# Nanobody variants against an Archangiaceae phosphoribosyl transferase

The target was a phosphoribosyl transferase from Archangiaceae.

Target sequence: MSTPFRHRTEAGEMLARLLSHLAGREDITVRALPPGGVPVAFEVARALEAPLDLAVVQPILHTMGAPGREVTLGLLGYPAAMQLHDATLNALNLSDEALDHAIACARQQLRQRVRAMRPSAPALSVEGRTVVVVDDGTAAGVALRRAAGLLRRAGARALVAAVPVGAKEGLRLLASEFEEVVCCSRPEPFVAVPEWYESYPEVTDAQVRELLSRAWNRGMPRETSEGCR

Starting nanobody, numbered sequentially along the chain: EVQLVESGGGLVKPGGSLRLSCAASGFSIERYLLAWFRQAPGKEREFVSAIYTLGITEYADSVKGRFTISRDNAKNSLYLQMNSLRAEDTAVYYCAAALWIFDIENTESYDVWGQGTLVTVSS

Predicted complex (target, then binder):
Amino acid sequence: MSTPFRHRTEAGEMLARLLSHLAGREDITVRALPPGGVPVAFEVARALEAPLDLAVVQPILHTMGAPGREVTLGLLGYPAAMQLHDATLNALNLSDEALDHAIACARQQLRQRVRAMRPSAPALSVEGRTVVVVDDGTAAGVALRRAAGLLRRAGARALVAAVPVGAKEGLRLLASEFEEVVCCSRPEPFVAVPEWYESYPEVTDAQVRELLSRAWNRGMPRETSEGCR
Amino acid sequence: EVQLVESGGGLVKPGGSLRLSCAASGFSIERYLLAWFRQAPGKEREFVSAIYTLGITEYADSVKGRFTISRDNAKNSLYLQMNSLRAEDTAVYYCAAALWIFDIENTESYDVWGQGTLVTVSS
Repeated sequence: MSTPFRHRTEAGEMLARLLSHLAGREDITVRALPPGGVPVAFEVARALEAPLDLAVVQPILHTMGAPGREVTLGLLGYPAAMQLHDATLNALNLSDEALDHAIACARQQLRQRVRAMRPSAPALSVEGRTVVVVDDGTAAGVALRRAAGLLRRAGARALVAAVPVGAKEGLRLLASEFEEVVCCSRPEPFVAVPEWYESYPEVTDAQVRELLSRAWNRGMPRETSEGCR
Repeated sequence: EVQLVESGGGLVKPGGSLRLSCAASGFSIERYLLAWFRQAPGKEREFVSAIYTLGITEYADSVKGRFTISRDNAKNSLYLQMNSLRAEDTAVYYCAAALWIFDIENTESYDVWGQGTLVTVSS
């Protein structure tokens, strides 16, 4: 049983060592699940000399007639991608208007979240790339699996899940969605992600923006939105 | 039933070559990190080589330049080409598979193990 990481920076440095087999490859790009994944992903991207951006997942929600009875109809992703849950849509028999409304609301929420966390710049394409998806830890793998689905639809060629700490069950589930799963620690009992950090402060939108700006100013090649081919 | 089975071991003179094979059954190797380990008499099992799902390879310093690991997902198999063999390469060689990357040199990282194949390098 490993001791807790001191903080996300240390965890990211340790995680990056397990990803050294990807270092220097031109097709690698790193995507952080915000906000907690960003400090970890910053260290990974630095070590791999790879571009860093966000992977933001926004659920498309529908209220089932009463507050607190929400169902997820699908997911929206940054960069632009959408996955509708056909089985759920078929079961609910929603009107086109109700579905369009839910999608529009989710788009507005996604735009607000991205604007808050990300400096203005063209979205980086994942088309044809090996995408390293990073979070600060995972219990059930839900956020990472949702991101995997959207990144695949956005054209990612291969997906690598990378977390400093994870529950064994969640890591097992990730293996069905990712070509590679990398993890520094899989403690048992797991409990929760914060238990594996001595310092686990809130990561603010301002901090996310600063880390992205620093990553983009290191002289690392910046991918463009027109990188299809 | 999940199984790895090594083959290709035998007796060889120093400077010679052998090719080890490891066939998987009961699961697909496609999503697994694959590795070779070896255990000499009286010693702990030690890392030899690994090949990632994405094709990238790693080697222990003692075998680098002499051994080549490869995988064939279509044949559900892992291979180790061993060239320029030395007496200190004498060991039982094991293949292993892991679903997640923890510490490729640590035997506890691997979920599935073969029973081993003996390689003897003797003048």

All structures and effects on binding were predicted by computer, and nothing was measured in the lab.

## Trial 1: Valine in place of Leu54

With valine in place of Leu54 in the binder's CDR2, predicted affinity was lower than for the starting design, which remained the baseline. Leucine had rested against the target's Glu179. Valine is shorter and branches closer to the backbone, so it may have lacked the reach for that contact. The variant could not be placed reliably on the target, however, so its contacts were unknown.

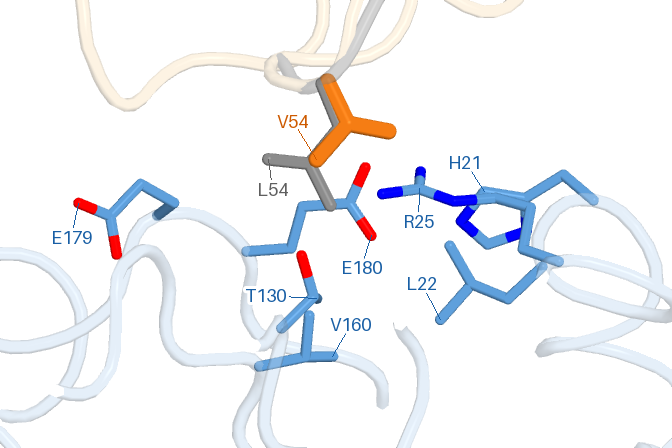
Valine in place of Leu54 near the target's His21, Glu179 and Glu180, with the old side chain in gray, the new one in orange and target residues in blue. These views use one predicted model apiece and draw its polar contacts as dashes; the text goes by what most predictions agree on, which may be fewer bonds.

## Trial 2: Valine in place of Ile101

Valine in place of Ile101 in CDR3 also lowered predicted affinity, and the baseline stood. Isoleucine had lain against Glu180 and Val182 on a target strand, while its backbone formed hydrogen bonds with the backbones of Val181 and Cys183. Removing a methyl group may have loosened that fit, but the variant gave no trustworthy model of the complex in which to check.

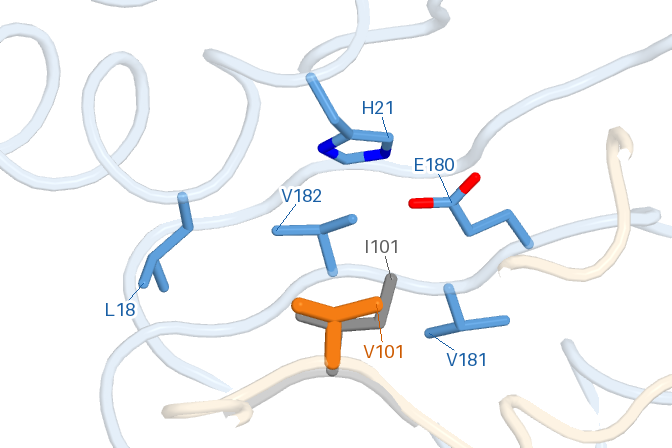
Valine in place of Ile101, beside the target's Glu180, Val181 and Val182.

## Trial 3: Glycine in place of Phe102

Predicted affinity was much higher with glycine in place of Phe102 in CDR3, and this variant became the baseline. The phenylalanine ring had leaned on the target's Cys184, whereas glycine only grazed Leu18 and Cys183.

The gains appeared nearby, where the binder's Trp100 picked up a hydrogen bond to the backbone of the target's Leu171 and a contact with Arg172. In CDR2, Thr53 lost its packing against the target's Glu179. Removing the ring, or adding glycine's backbone freedom, plausibly let CDR3 settle more comfortably. A side chain can touch the target and still hinder the loop that carries it.

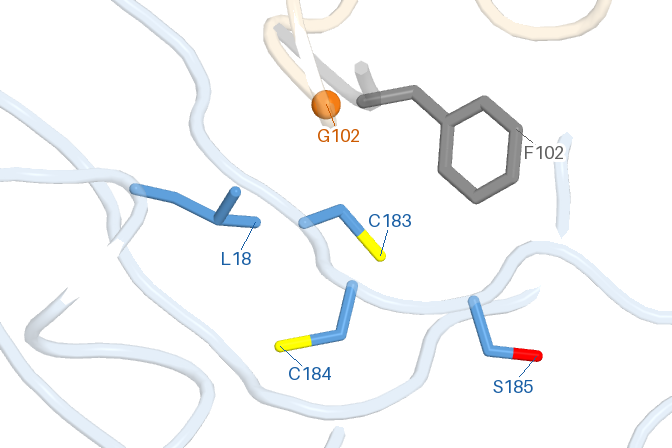
Glycine in place of Phe102, with the target's Leu18, Cys183 and Cys184.

## Trial 4: Serine in place of Asp111

Serine in place of Asp111 in CDR3 left predicted affinity about the same and was not kept. Aspartate had made only marginal contact with the target's Arg186, and serine had no consistent partner. The binder's Arg31 also lost its contact with the target's Glu179. Although aspartate and arginine carry opposite charges, so loose a pairing apparently contributed little in this baseline.

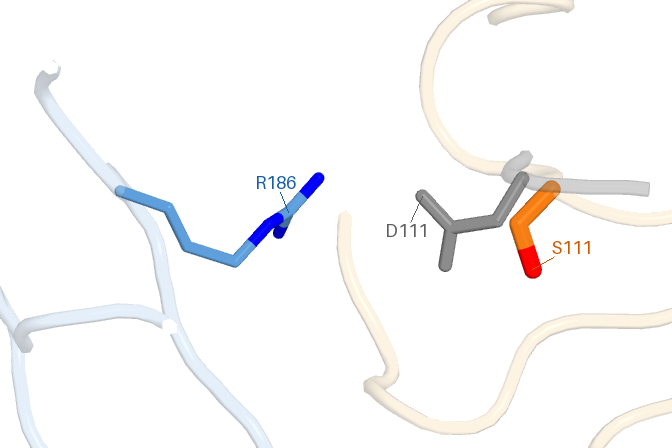
Serine in place of Asp111, shown with the target's Arg186.

## Trial 5: Alanine in place of Ser109

Alanine in place of Ser109 in CDR3 made no appreciable difference to predicted affinity, so the baseline kept serine. Both residues merely brushed the target's Arg186, which suggested that the serine hydroxyl did little at the interface.

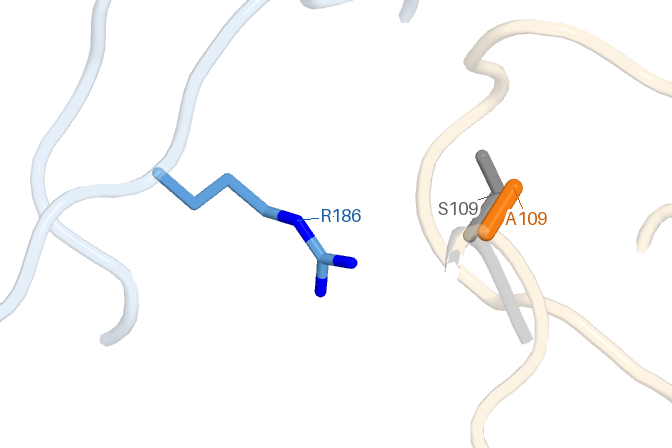
Alanine in place of Ser109, near the target's Arg186.

## Trial 6: Threonine in place of Ile101

With threonine in place of Ile101, predicted affinity was essentially unchanged, and isoleucine stayed. Threonine preserved the contacts with the target's Glu180 and Val182 and the backbone bonds to Val181 and Cys183. It also added a hydrogen bond to Glu180.

Elsewhere, the binder's Arg31 lost its bond to the backbone of the target's Ala175, and the binder's Leu54 lost contact with Glu180. These gains and losses may have cancelled. Threonine is about the size of valine, so its hydroxyl could explain why it was better tolerated, although valine had been tried with Phe102 still present.

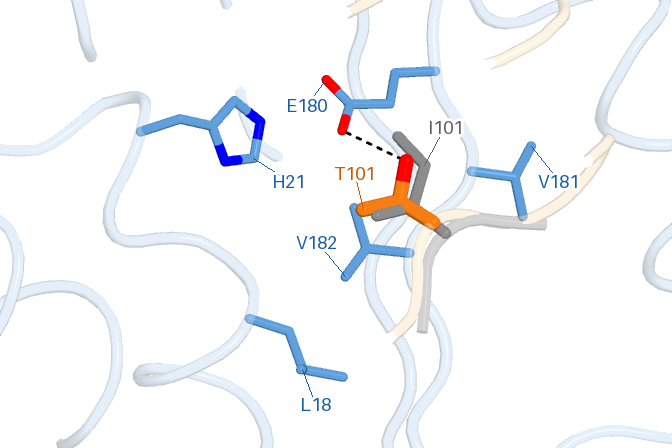
Threonine in place of Ile101, alongside the target's Glu180, Val181 and Val182.

## Trial 7: Glutamine in place of Tyr52

Glutamine in place of Tyr52 in CDR2 gave much lower predicted affinity and was dropped. Tyrosine had sat against the target's His21, on a helix, and Glu180, on a strand. A broad, rigid ring probably spanned these two elements better than a flexible amide side chain could. No dependable binding arrangement emerged for the variant, so that reading rested on the old contacts alone.

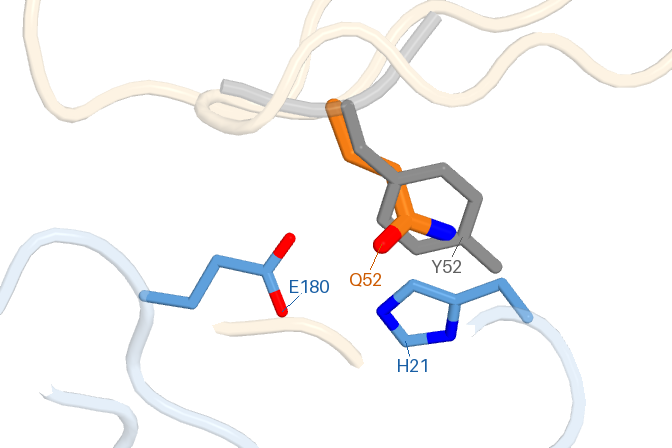
Glutamine in place of Tyr52, with the target's His21 and Glu180.

## Trial 8: Alanine in place of Thr53

Alanine in place of Thr53 in CDR2 raised predicted affinity and joined Gly102 in the baseline. Threonine had formed a hydrogen bond to the backbone of the target's Glu179, while alanine made only light contact with Glu179 and Glu180.

Next door, however, the backbone of the binder's Leu54 gained a hydrogen bond to the target's Glu180. The smaller side chain may have let the loop shift, trading one hydrogen bond for a better-placed one.

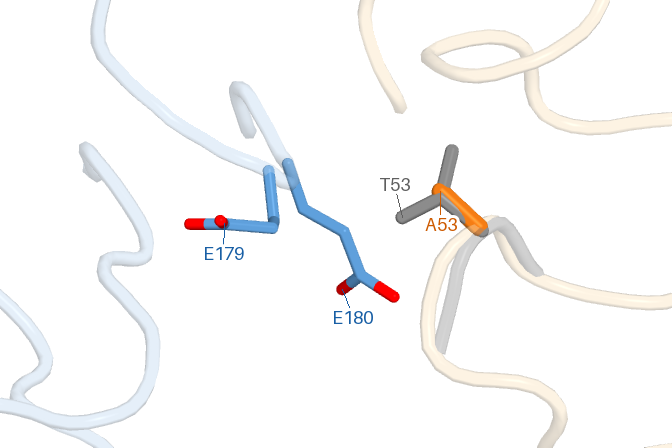
Alanine in place of Thr53, next to the target's Glu179 and Glu180.

## Trial 9: Glycine in place of Ile101

Predicted affinity fell sharply with glycine in place of Ile101, leaving the baseline as it was. The backbone hydrogen bonds to the target's Val181 and Cys183 survived, but the side-chain contacts with Glu180 and Val182 disappeared. Backbone pairing alone therefore seemed insufficient. Isoleucine and threonine had both covered this strand, and their branched shapes also favor an extended backbone more than glycine does.

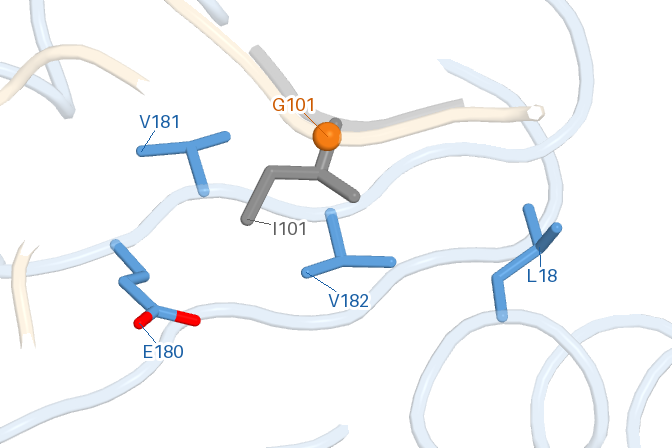
Glycine in place of Ile101, with the target's Leu18, Glu180, Val181 and Val182.

## Trial 10: Leucine in place of Arg31

Leucine in place of Arg31 in CDR1 resulted in much lower predicted affinity and was not carried forward. Arginine had formed hydrogen bonds to the backbones of the target's Ala175 and Phe178, and had lain along Phe178 and Glu179. Leucine only skimmed those residues.

The change removed a positive charge near the target's Arg152, which might have been expected to help. But leucine's side chain cannot donate hydrogen bonds, and losing them along with the packing probably outweighed any relief from repulsion.

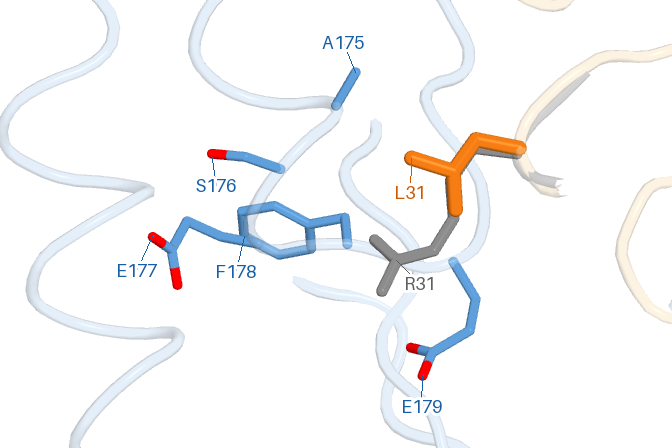
Leucine in place of Arg31, near the target's Ala175, Phe178 and Glu179.

## Trial 11: Arginine in place of Tyr52

With arginine in place of Tyr52, predicted affinity was far lower, and the baseline retained tyrosine. Arginine still met the target's His21 and Glu180 and added a hydrogen bond to the backbone of Leu18. Meanwhile, the binder's Ile56 lost its contact with the target's Arg25.

These contacts did not fully explain so large a drop, though a new positive charge in the region of Arg25 may have contributed. Together with the glutamine result, it suggested that a flexible polar chain was a poor substitute for the ring.

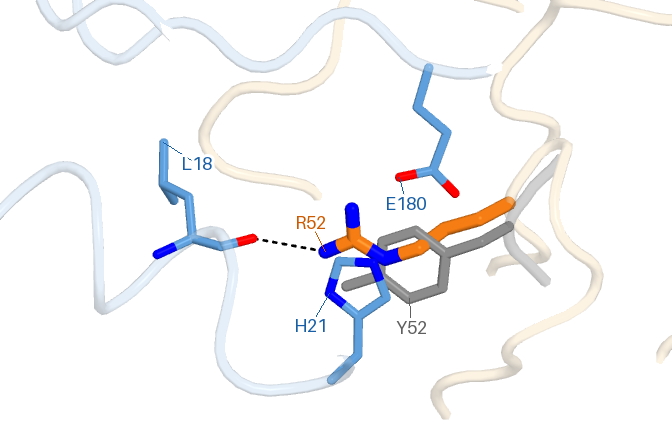
Arginine in place of Tyr52, with the target's Leu18, His21 and Glu180.

## Trial 12: Histidine in place of Leu54

Histidine in place of Leu54 lowered predicted affinity greatly and was set aside. Leucine had fitted against the target's Glu179 and Glu180, with its backbone bonded to Glu180. Histidine also formed a hydrogen bond to Glu180 but leaned on His21 instead.

The binder's Arg31, Tyr52 and Ile56 lost their contacts with the target's Glu179, Glu180 and Arg25, respectively. The polar ring seemed to unsettle the surrounding interface. Since valine had also fared worse, leucine's length and shape probably mattered as well as its hydrophobicity.

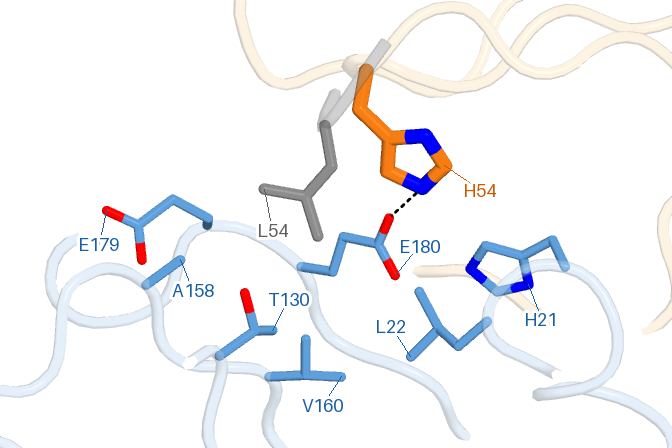
Histidine in place of Leu54, among the target's His21, Leu22, Glu179 and Glu180.

## Trial 13: Lysine in place of Arg31

Predicted affinity held roughly level with lysine in place of Arg31, and arginine remained in the baseline. Lysine reproduced the hydrogen bonds to the backbones of the target's Ala175 and Phe178 and the packing along Phe178 and Glu179. The close approach to the target's Arg152 disappeared without evident benefit. Set beside leucine, this pointed to a preference for a long hydrogen-bond donor that could reach the carbonyls around the end of the target helix.

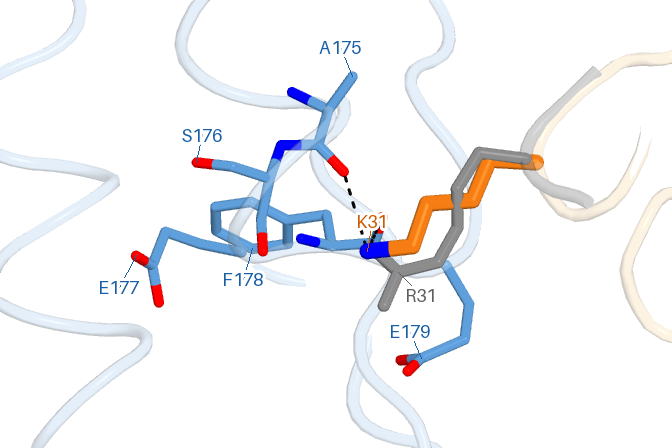
Lysine in place of Arg31, beside the target's stretch from Ala175 to Glu179.

## Trial 14: Isoleucine in place of Trp100

Isoleucine in place of Trp100 in CDR3 gave higher predicted affinity and entered the baseline. Tryptophan had contacted the target's Leu171, Arg172, Val181 and Arg186, and isoleucine kept all but Arg172. The binder's Arg31 also gained a hydrogen bond to the backbone of the target's Ser176. A compact aliphatic group may have suited the hydrophobic surface of Leu171 and Val181 while allowing CDR1 to sit better.

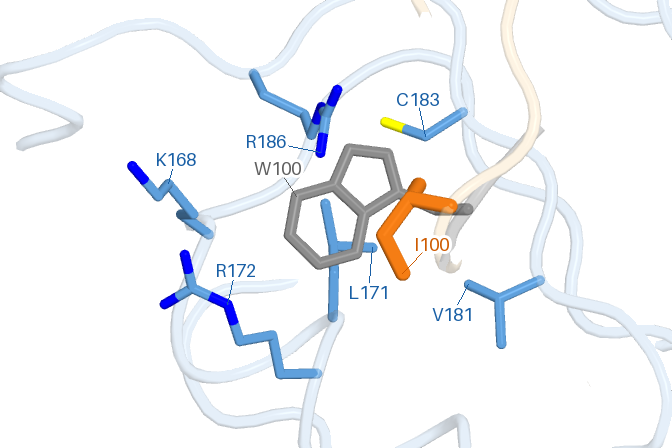
Isoleucine in place of Trp100, with the target's Leu171, Arg172, Val181 and Arg186.

## Trial 15: Valine in place of Ile100

Valine in place of Ile100 left predicted affinity about where it was, so the baseline kept isoleucine. Both side chains nestled against the target's Leu171, Val181 and Arg186. Isoleucine's extra methyl group apparently added little once those contacts were made.

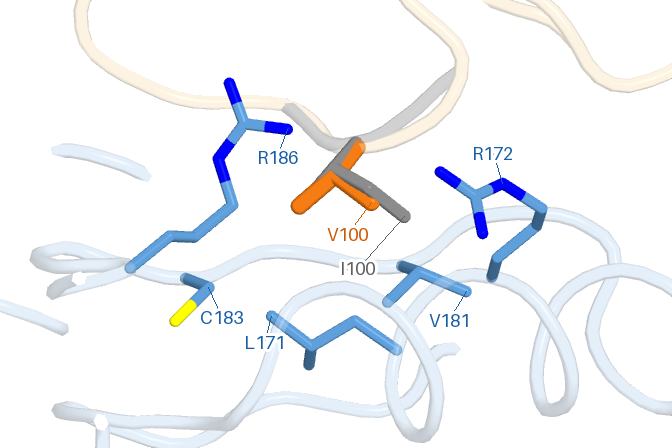
Valine in place of Ile100, near the target's Leu171, Val181 and Arg186.

## The final design

The best design of the series carried alanine in place of Thr53, isoleucine in place of Trp100 and glycine in place of Phe102. Its predicted affinity was much higher than that of the starting nanobody, and its interface was modelled with confidence.

Final sequence: EVQLVESGGGLVKPGGSLRLSCAASGFSIERYLLAWFRQAPGKEREFVSAIYALGITEYADSVKGRFTISRDNAKNSLYLQMNSLRAEDTAVYYCAAALIIGDIENTESYDVWGQGTLVTVSS

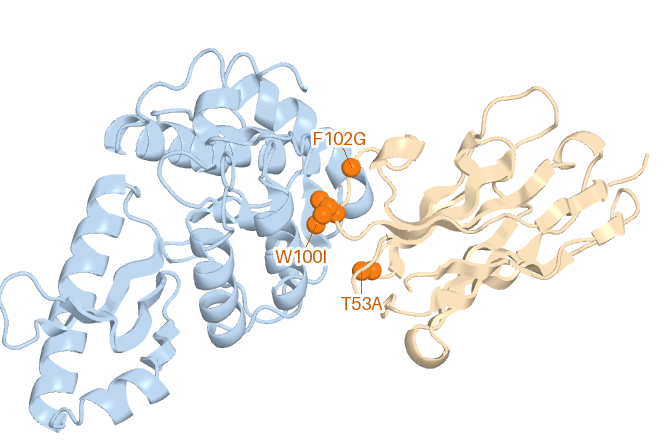
The whole final complex, with the target in pale blue, the binder in pale orange and the side chains that differ from the start as orange spheres.

## What the predictions favored for this target

The predictions favored a binder that gripped the target from Glu179 to Cys183 with both backbone and side chains. Binder position 101 paired with the strand and did best with isoleucine or threonine. Beside it, position 100 suited a compact hydrophobic residue, either isoleucine or valine. Small residues were preferred at 102 and 53, where glycine and alanine seemed to help their neighbors engage.

The rest of the modelled interface relied on an aromatic tyrosine at binder position 52, leucine at 54, and arginine or lysine at 31 to bond with the target's backbone. The binder's Ile56 and Leu99 also made contacts but were never varied. Single changes at 109 and 111 mattered little, although Asp111 formed a salt bridge with the target's Arg186 in the final design and was not retested there.

The choices to avoid, by these predictions, were leucine at 31, glutamine or arginine at 52, valine or histidine at 54, glycine or valine at 101, and the bulky rings of tryptophan at 100 and phenylalanine at 102.